The target is a plasmid stabilization system protein from Cyanobacteriota.

Target sequence: MTKRIIITPKASQDIDDHFMYISSINQNAALRFFDAVRETLANLARMSEIGSLYPINNVHLEKLRRWSVKGFEKYLIFYLSFEDRILIVRILHSARDIERILKEE

Starting minibinder: MTLEEMQEELRSIIRGNASPQENLRRVKALLKAAKVGLKAAEAAYAAGEGDPKDMKKLVDDLELLVERLKFKQWVTELMVEAAEEAKRNQ

The predicted pose of the binder on its target:
């Protein structure tokens, strides 16, 4: 059963920011990044439980899951799984202060 | 519409608070314009028109913009679908 994908405005902005950063280094990698994000989100919509639980002290993010973008393993998708949808909360680079960022959600 | 104008419009869409439906309309219009510009730039580059470095940069920049807009259209379509479903379930 494929779930609907809901992308938050912040997650959408995250993806565009990552594209622009990657493009400043390698334009072909940036083009592949968008394809990788779409493919990975489609996979999560089919099997939303494959992401590891990521405990965070934020009541709005109980049972938050983490999964990497295919082929871009330092780029982490943080999402919530519901019965009929997945909610993409953020897509963050692993070098960021992820716990601080997510506590502010 | 110039490349710079299209890039600024996309930035306005990303940073603004317009509805998903209005943003989808804007993104679709931009994508159409960017694809037209890309085809023209590719043809000029292949024909050896202008400075090769400047023309290659223009092609590369338009390629990036087209891909940004394709992705933004996909995301915005998901947002429109979500907003319309919420209305049906009220």
């Amino acid at each position: 059963m494929t779930k609907r994908i809901i992308i938050t405005p912040k997650a959408s902005q995250d993806i565009d920011d990552h594209f622009m950063y990657i493009s400043s280094i390698n334009q072909n990698a940036a083009l592949r990044f968008f394809d990788a994000v779409r493919e990975t989100l489609a996979n999560l919509a089919r099997m939303s439980e494959i992401g590891s639980l990521y405990p965070i002290n934020n009541v709005h993010l109980e049972k938050l899951r983490r999964w990497s973008v295919k082929g871009f393993e330092k780029y982490l998708i943080f999402y919530l799984s519901f019965e009929d949808r997945i909610l993409i909360v953020r897509i963050l680079h692993s070098a960021r202060d992820i716990e601080r960022i997510l506590k502010e959600e | 519409m110039t490349l710079e104008e299209m890039q600024e419009e996309l930035r306005s869409i990303i940073r603004g608070n317009a509805s998903p439906q209005e943003n989808l309309r804007r993104v679709k219009a931009l994508l159409k314009a960017a694809k037209v510009g890309l085809k023209a730039a590719e043809a000029a580059y292949a024909a050896g028109e202008g400075d090769p470095k400047d023309m290659k940069k223009l092609v590369d920049d338009l390629e990036l913009l087209v891909e940004r807009l394709k992705f933004k259209q996909w995301v915005t379509e998901l947002m429109v679908e979500a907003a319309e479903e919420a209305k049906r379930n009220q």

Binding was never measured, so every structure and outcome here comes from a structure prediction model.

Round 1 makes three swaps in the binder's third helix, p.Leu64Ala/p.Glu67Asn/p.Phe71Tyr. At the start, Leu64 rests against target Phe19, Ser23 and Gln27, Glu67 against target Leu31, and Phe71 among target Ile15, Phe34, Val37 and Arg38. The combination is predicted to be very harmful, and the starting design remains the current lead. Ala64 reaches only Gln27, Asn67 keeps Leu31, and Tyr71 loses Val37 and Arg38. Poorer hydrophobic packing is the likely cause, though the blame cannot be divided among the swaps.

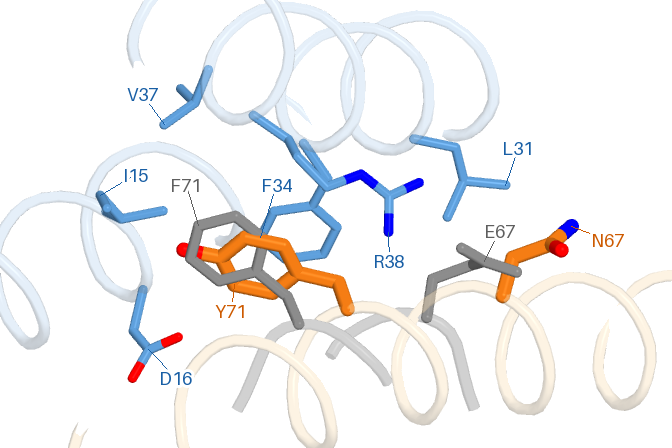
Swaps p.Phe71Tyr and p.Glu67Asn, with old side chains in gray, new ones in orange, and target residues including Ile15, Leu31 and Phe34 in blue. These views use one predicted model apiece and draw its polar contacts as dashes; a bond that most other predictions lack is treated as absent in the text.

Round 2 is p.Glu63Tyr, on the same helix, where the glutamate only grazes target Gln27. This is predicted to be helpful, and the variant becomes the current lead. Tyr63 lies against target Leu31, and a ring probably covers that nonpolar side chain better than a carboxylate can.

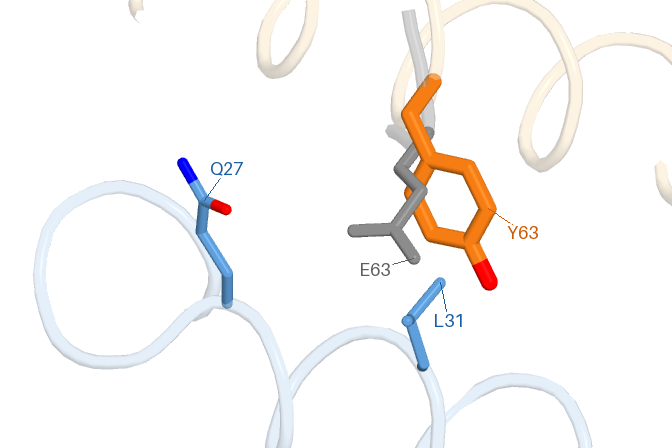
The p.Glu63Tyr swap beside target Gln27 and Leu31.

Round 3 tries p.Gly37Ala in the binder's second helix, at a glycine with no lasting target contact. The swap is predicted to be harmless, but it brings no gain and is not kept. Alanine makes no steady contact either, and its greater helix propensity does not show in the result.

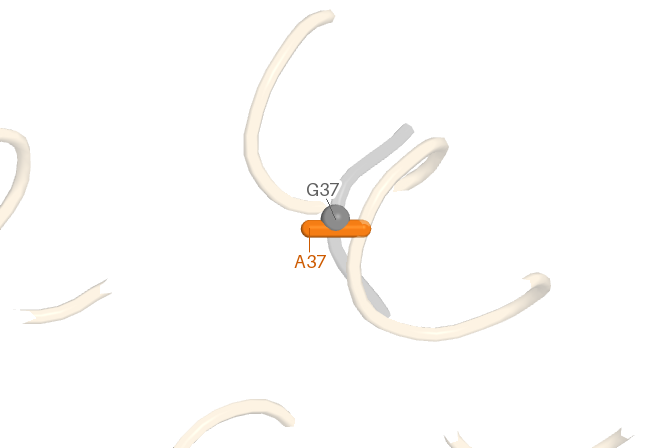
The p.Gly37Ala swap, with no target residue near enough to draw.

Round 4, p.Ala46Glu, changes another second-helix residue that sits clear of the target. The prediction is neutral, so the current lead stands. Glu46 also stays off the interface, where its charge presumably matters little.

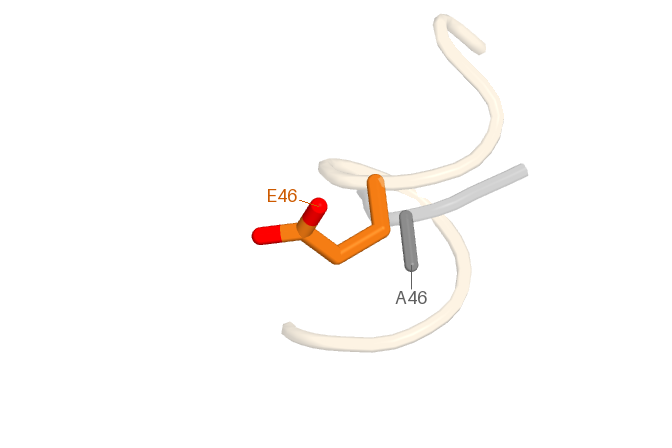
The p.Ala46Glu swap, with no target residue in range.

Round 5 moves to the first helix with p.Arg15Leu, replacing an arginine that has no stable partner on the target. It is predicted to be harmless, without benefit, and Arg15 stays. The leucine just brushes target Gln13, apparently too lightly to count.

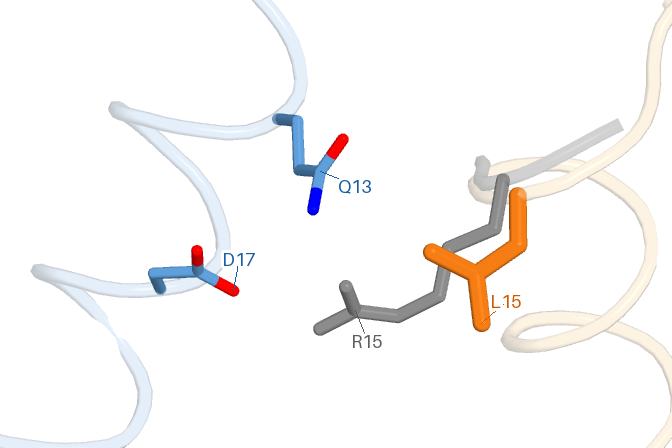
The p.Arg15Leu swap near target Gln13 and Asp17.

In round 6, p.Trp74Lys replaces a third-helix tryptophan that lies against target Ile7 and Arg38. The swap is predicted to be harmful and is dropped. Lys74 hardly reaches Arg38. Nearby, the salt bridge to target Asp16 passes from binder Arg68 to Lys72, while binder Leu64 and Met79 pick up target Leu31 and Pro9, respectively. Those gains seem not to make up for the indole, whose broad face suits both an aliphatic side chain and an arginine. Lysine offers less surface and shares the arginine's charge.

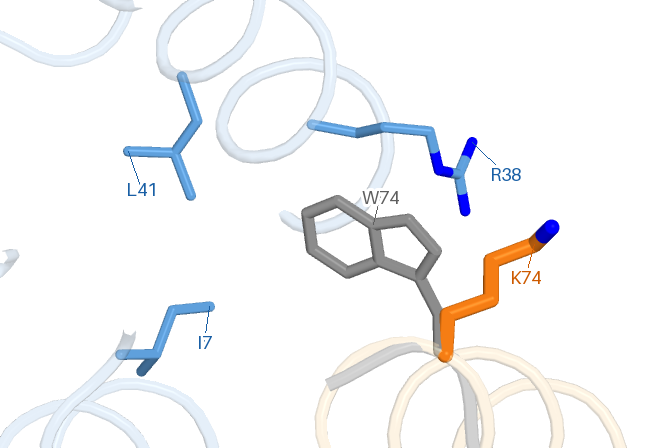
The p.Trp74Lys swap with target Ile7, Arg38 and Leu41.

Round 7 combines p.Tyr63Phe/p.Met79Gln/p.Glu85His along the third helix. Tyr63 touches target Leu31, and Met79 skims target Ile7, Thr8, Pro9 and Ser12. Binder Glu85 forms salt bridges with the target's Arg4 and Arg85, but also sits near its negatively charged Asp84. Together the swaps are predicted to be helpful, and all three enter the current lead.

Phe63 now meets target Gln27 as well as Leu31, Gln79 hydrogen-bonds to the backbone of Ile7, and His85 lies against Arg4 and hydrogen-bonds to it. Binder Arg68 slips off target Phe34. The gain could come from the new hydrogen bonds, the added packing or relief of the repulsion with Asp84, and this round cannot separate them.

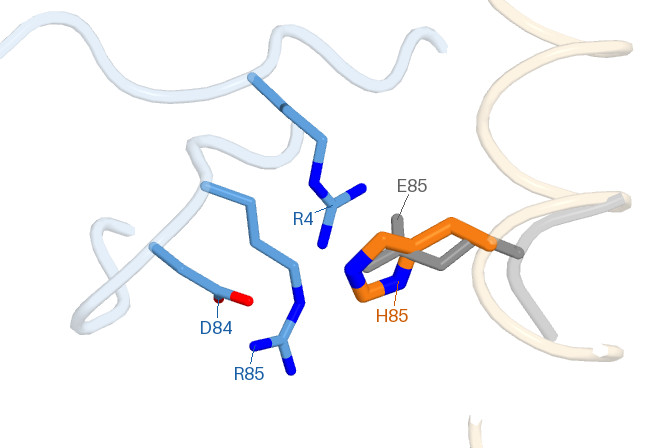
The p.Glu85His swap among target Arg4, Asp84 and Arg85.

Round 8 is p.Glu67Tyr/p.Trp74Lys/p.Ala82Tyr. In the current lead, Glu67 contacts target Leu31, Trp74 spans target Ile7, Arg38 and Leu41, and Ala82 sits against target Ile6. This set is predicted to be severely harmful and is discarded. The model cannot place the binder reliably, so there are no new contacts to interpret. Lys74 was already unfavorable alone, and the tyrosines may add crowding, but neither is tested separately.

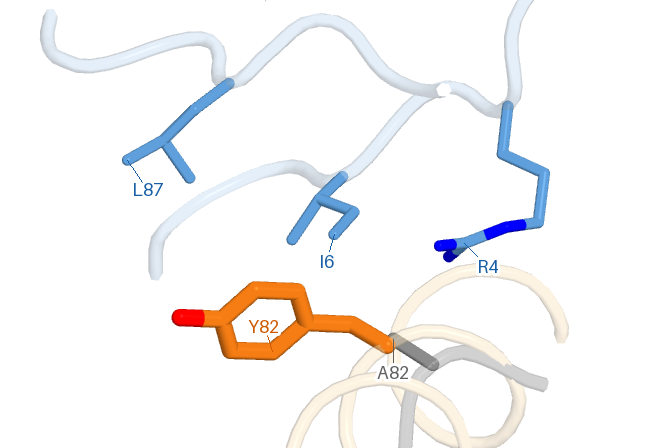
The p.Ala82Tyr swap, overlaid on the earlier design's pose, with target Arg4, Ile6 and Leu87.

Round 9 takes p.Leu64Ala by itself, shortening the leucine that touches target Phe19, Ser23 and Gln27. The predicted effect is harmful, and Leu64 is retained. Alanine holds only Gln27. Binder Arg68 also loses target Asp16 and Met20, though it regains Phe34, and binder Ile14 leaves target Gln13. Leucine's reach to Phe19 probably helps seat this part of the helix, which may account for some of the loss in round 1.

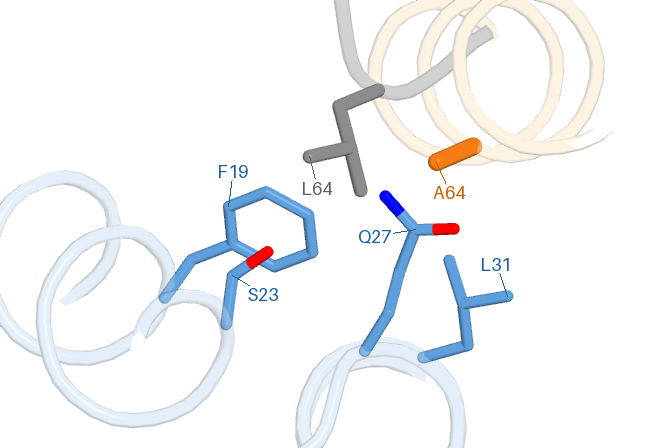
The p.Leu64Ala swap with target Phe19, Ser23, Gln27 and Leu31.

Round 10, p.Phe71Val, changes the residue lodged among target Ile15, Phe34, Val37 and Arg38. It is predicted to be strongly harmful, so the phenylalanine stays. Val71 touches target Phe19 and Phe34 but misses the rest of the pocket. Binder Trp74 picks up Phe34, while Leu64 loses target Ser23 and Gln27 and Ile14 loses target Gln13. A short, branched side chain seems to leave the pocket underfilled and let the binder shift.

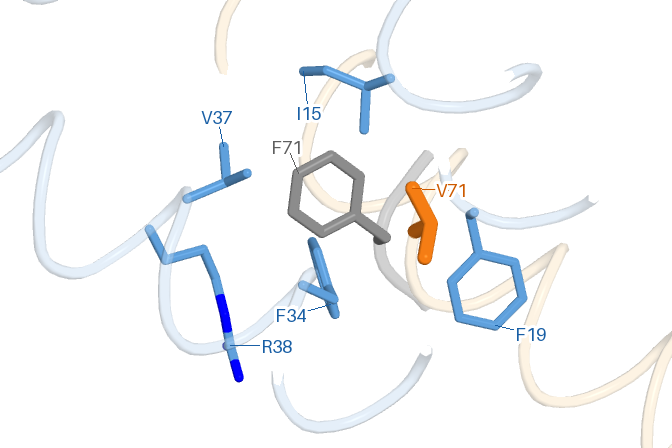
The p.Phe71Val swap with target Ile15, Phe19, Phe34, Val37 and Arg38.

Round 11 brings p.Ile14Ser/p.Arg15Gln/p.Gln79Tyr. Ile14 leans on target Gln13, Arg15 has no steady contact, and Gln79 bonds to the backbone of target Ile7. The trio is predicted to be harmless but no better, and the current lead is unchanged. Neither Ser14 nor Gln15 engages the target, while Tyr79 preserves the backbone hydrogen bond. Binder Lys72, Trp74 and Val75 lose target Ser12, Leu41 and Ile7, respectively. The contacts do not explain why these losses cost so little.

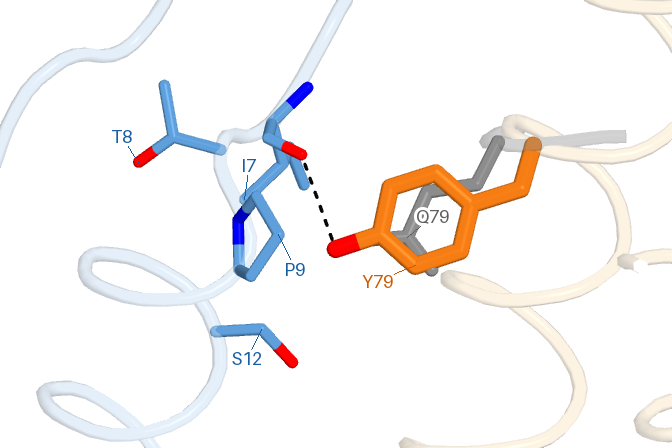
The p.Gln79Tyr swap alongside target Ile7, Thr8, Pro9 and Ser12.

Round 12 tests p.Phe71Trp, again at the ring enclosed by target Ile15, Phe34, Val37 and Arg38. Tryptophan is predicted to be harmful, though less so than valine, and is not adopted. It keeps all of those neighbors except Arg38. Elsewhere, binder Lys72 and Gln79 lose their hydrogen bonds to the target, and Ile14 comes off target Gln13. The larger ring may fit only by nudging the rest of the binder out of position.

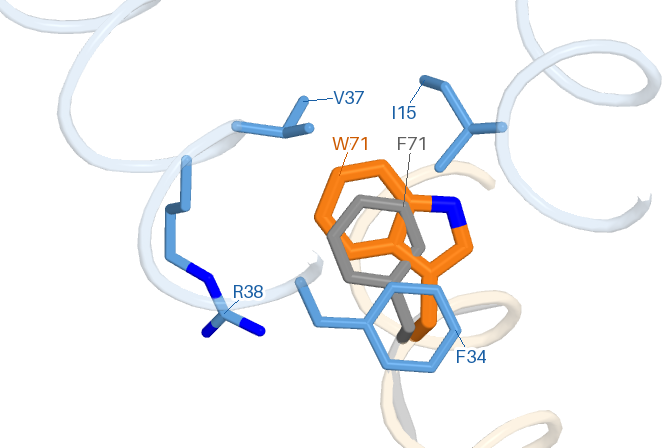
The p.Phe71Trp swap among target Ile15, Phe34, Val37 and Arg38.

Round 13, p.Glu67Asp, removes one methylene from the side chain lying on target Leu31. This is predicted to be very harmful, and Glu67 remains. Asp67 actually touches more of the target, adding Phe19 and Phe34, while binder Ile14 loses target Gln13 and Lys72 loses its bond to target Ser12. Plausibly, glutamate can lay its aliphatic stem on Leu31 with the charge held clear, whereas aspartate draws the carboxylate into a nonpolar patch where shedding water is costly.

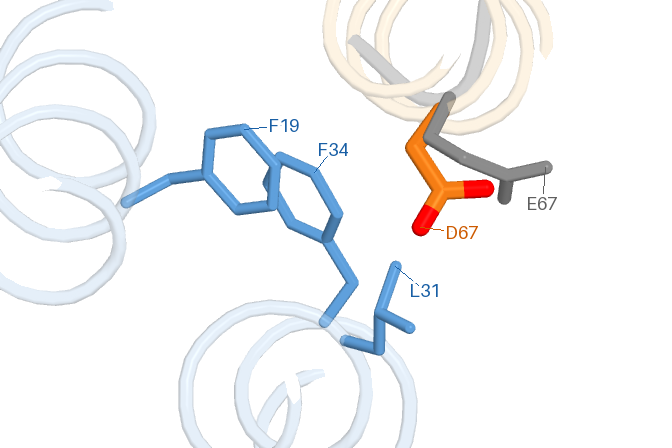
The p.Glu67Asp swap with target Phe19, Leu31 and Phe34.

Round 14 is p.Arg15Tyr, at the first-helix arginine that still makes no lasting contact. The swap is predicted to be helpful and joins the current lead. Tyr15 rests on target Gln13 and hydrogen-bonds to target Asp17, and binder Ile14 gains a backbone hydrogen bond to Gln13. On the third helix, Lys72 takes over the salt bridge to target Asp16 from Arg68, which regains target Phe34, while Leu64 loses target Ser23 and Trp74 loses target Ile7. Tyrosine probably succeeds by pairing a flat packing surface with a hydroxyl that reaches Asp17, a combination that arginine, leucine and glutamine lack.

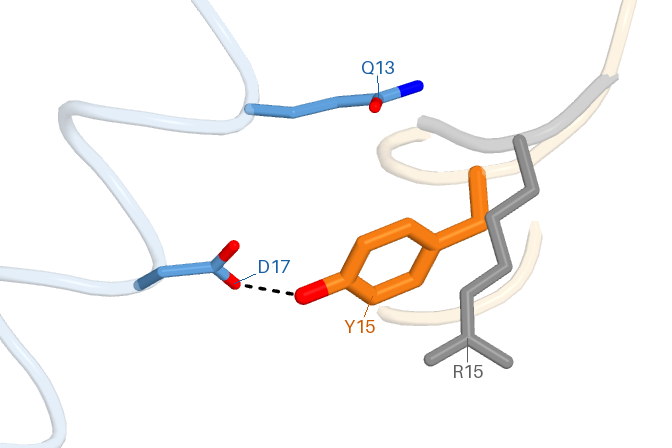
The p.Arg15Tyr swap near target Gln13 and Asp17.

Round 15 makes p.Lys72Tyr, replacing the lysine that hydrogen-bonds to target Ser12 and pairs with target Asp16. The change is predicted to be harmless, with no advantage, so Lys72 stays. Tyr72 hydrogen-bonds to the target backbone at Ser12 and Asp16 and lies against Asp16. Binder Arg11 now forms salt bridges with target Asp16 and Asp17, and Arg68 returns to Asp16, so the arginines likely compensate for the missing charge.

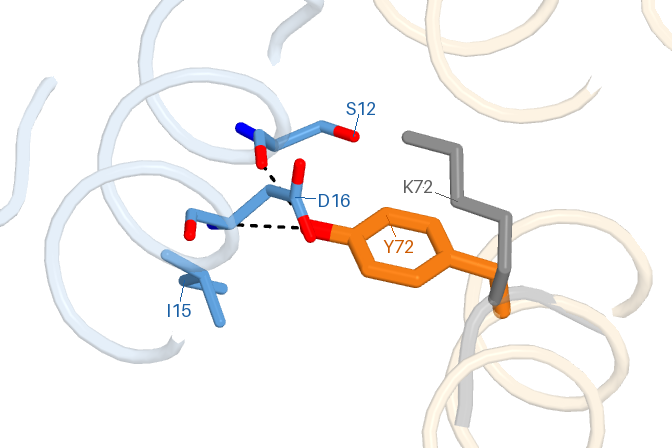
The p.Lys72Tyr swap with target Ser12, Ile15 and Asp16.

In round 16, p.Phe71Ile puts an aliphatic side chain where the ring meets target Ile15, Phe34, Val37 and Arg38. It is predicted to be highly harmful and is rejected. Like valine, Ile71 contacts only target Phe19 and Phe34. The surrounding contacts rearrange: binder Leu64 and Trp74 gain target Met20 and Ile7, Arg68 trades target Phe34 for the Asp16 salt bridge that Lys72 held, and Leu78 loses target Ile5. Hydrophobicity alone seems insufficient without the length and flat shape of phenylalanine.

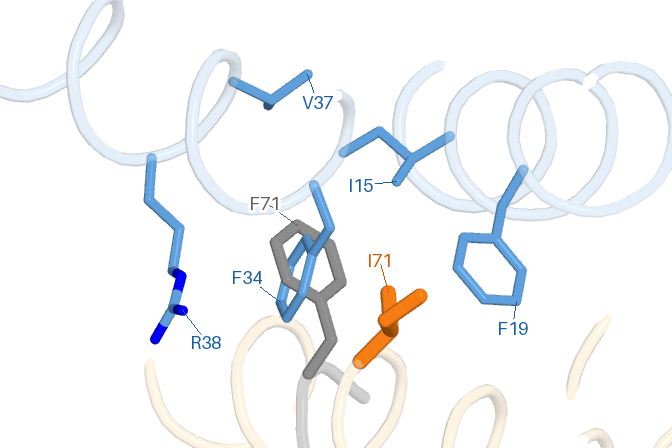
The p.Phe71Ile swap with target Ile15, Phe19, Phe34, Val37 and Arg38.

The best design overall is the one from round 14, which differs from the start by p.Arg15Tyr/p.Glu63Phe/p.Met79Gln/p.Glu85His. It is predicted to be far better than the starting design, and its interface is modelled with confidence.

Final sequence: MTLEEMQEELRSIIYGNASPQENLRRVKALLKAAKVGLKAAEAAYAAGEGDPKDMKKLVDDLFLLVERLKFKQWVTELQVEAAEHAKRNQ

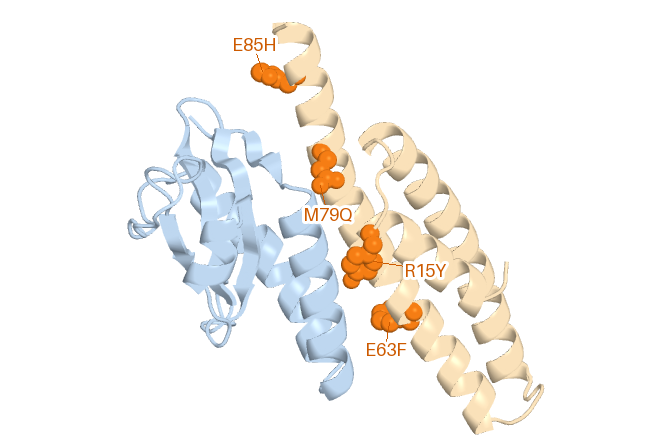
The whole final complex, with the target in pale blue, the binder in pale orange, and side chains that differ from the start as orange spheres.

The predictions favor a binder whose third helix covers the target's nonpolar surface, centered on Phe71 in the pocket formed by target Ile15, Phe34, Val37 and Arg38. Around it, they favor a leucine at binder position 64 to reach target Phe19, a full-length glutamate at 67 over target Leu31, and a tryptophan at 74 against target Arg38. An aromatic residue is preferred to glutamate at 63, although it is not among the final model's steady contacts. Binder Val75, Leu78 and Ala82 continue the packing along the target strand from Ile5 to Ile7, but none is varied alone.

At the polar margins, the clearest preference is for binder Tyr15 against target Gln13 and Asp17. Gln79 and His85 supply hydrogen bonds to the target strand, though their benefit is seen only as part of a group. Tyrosine appears to be tolerated at binder positions 72 and 79, where it still hydrogen-bonds, and the swaps at 37 and 46 make little difference. The predictions disfavor a branched aliphatic residue or a larger ring at 71, trimming Leu64 to alanine, a lysine at 74, and a short acidic side chain at 67 pressed against the target's hydrophobic patch.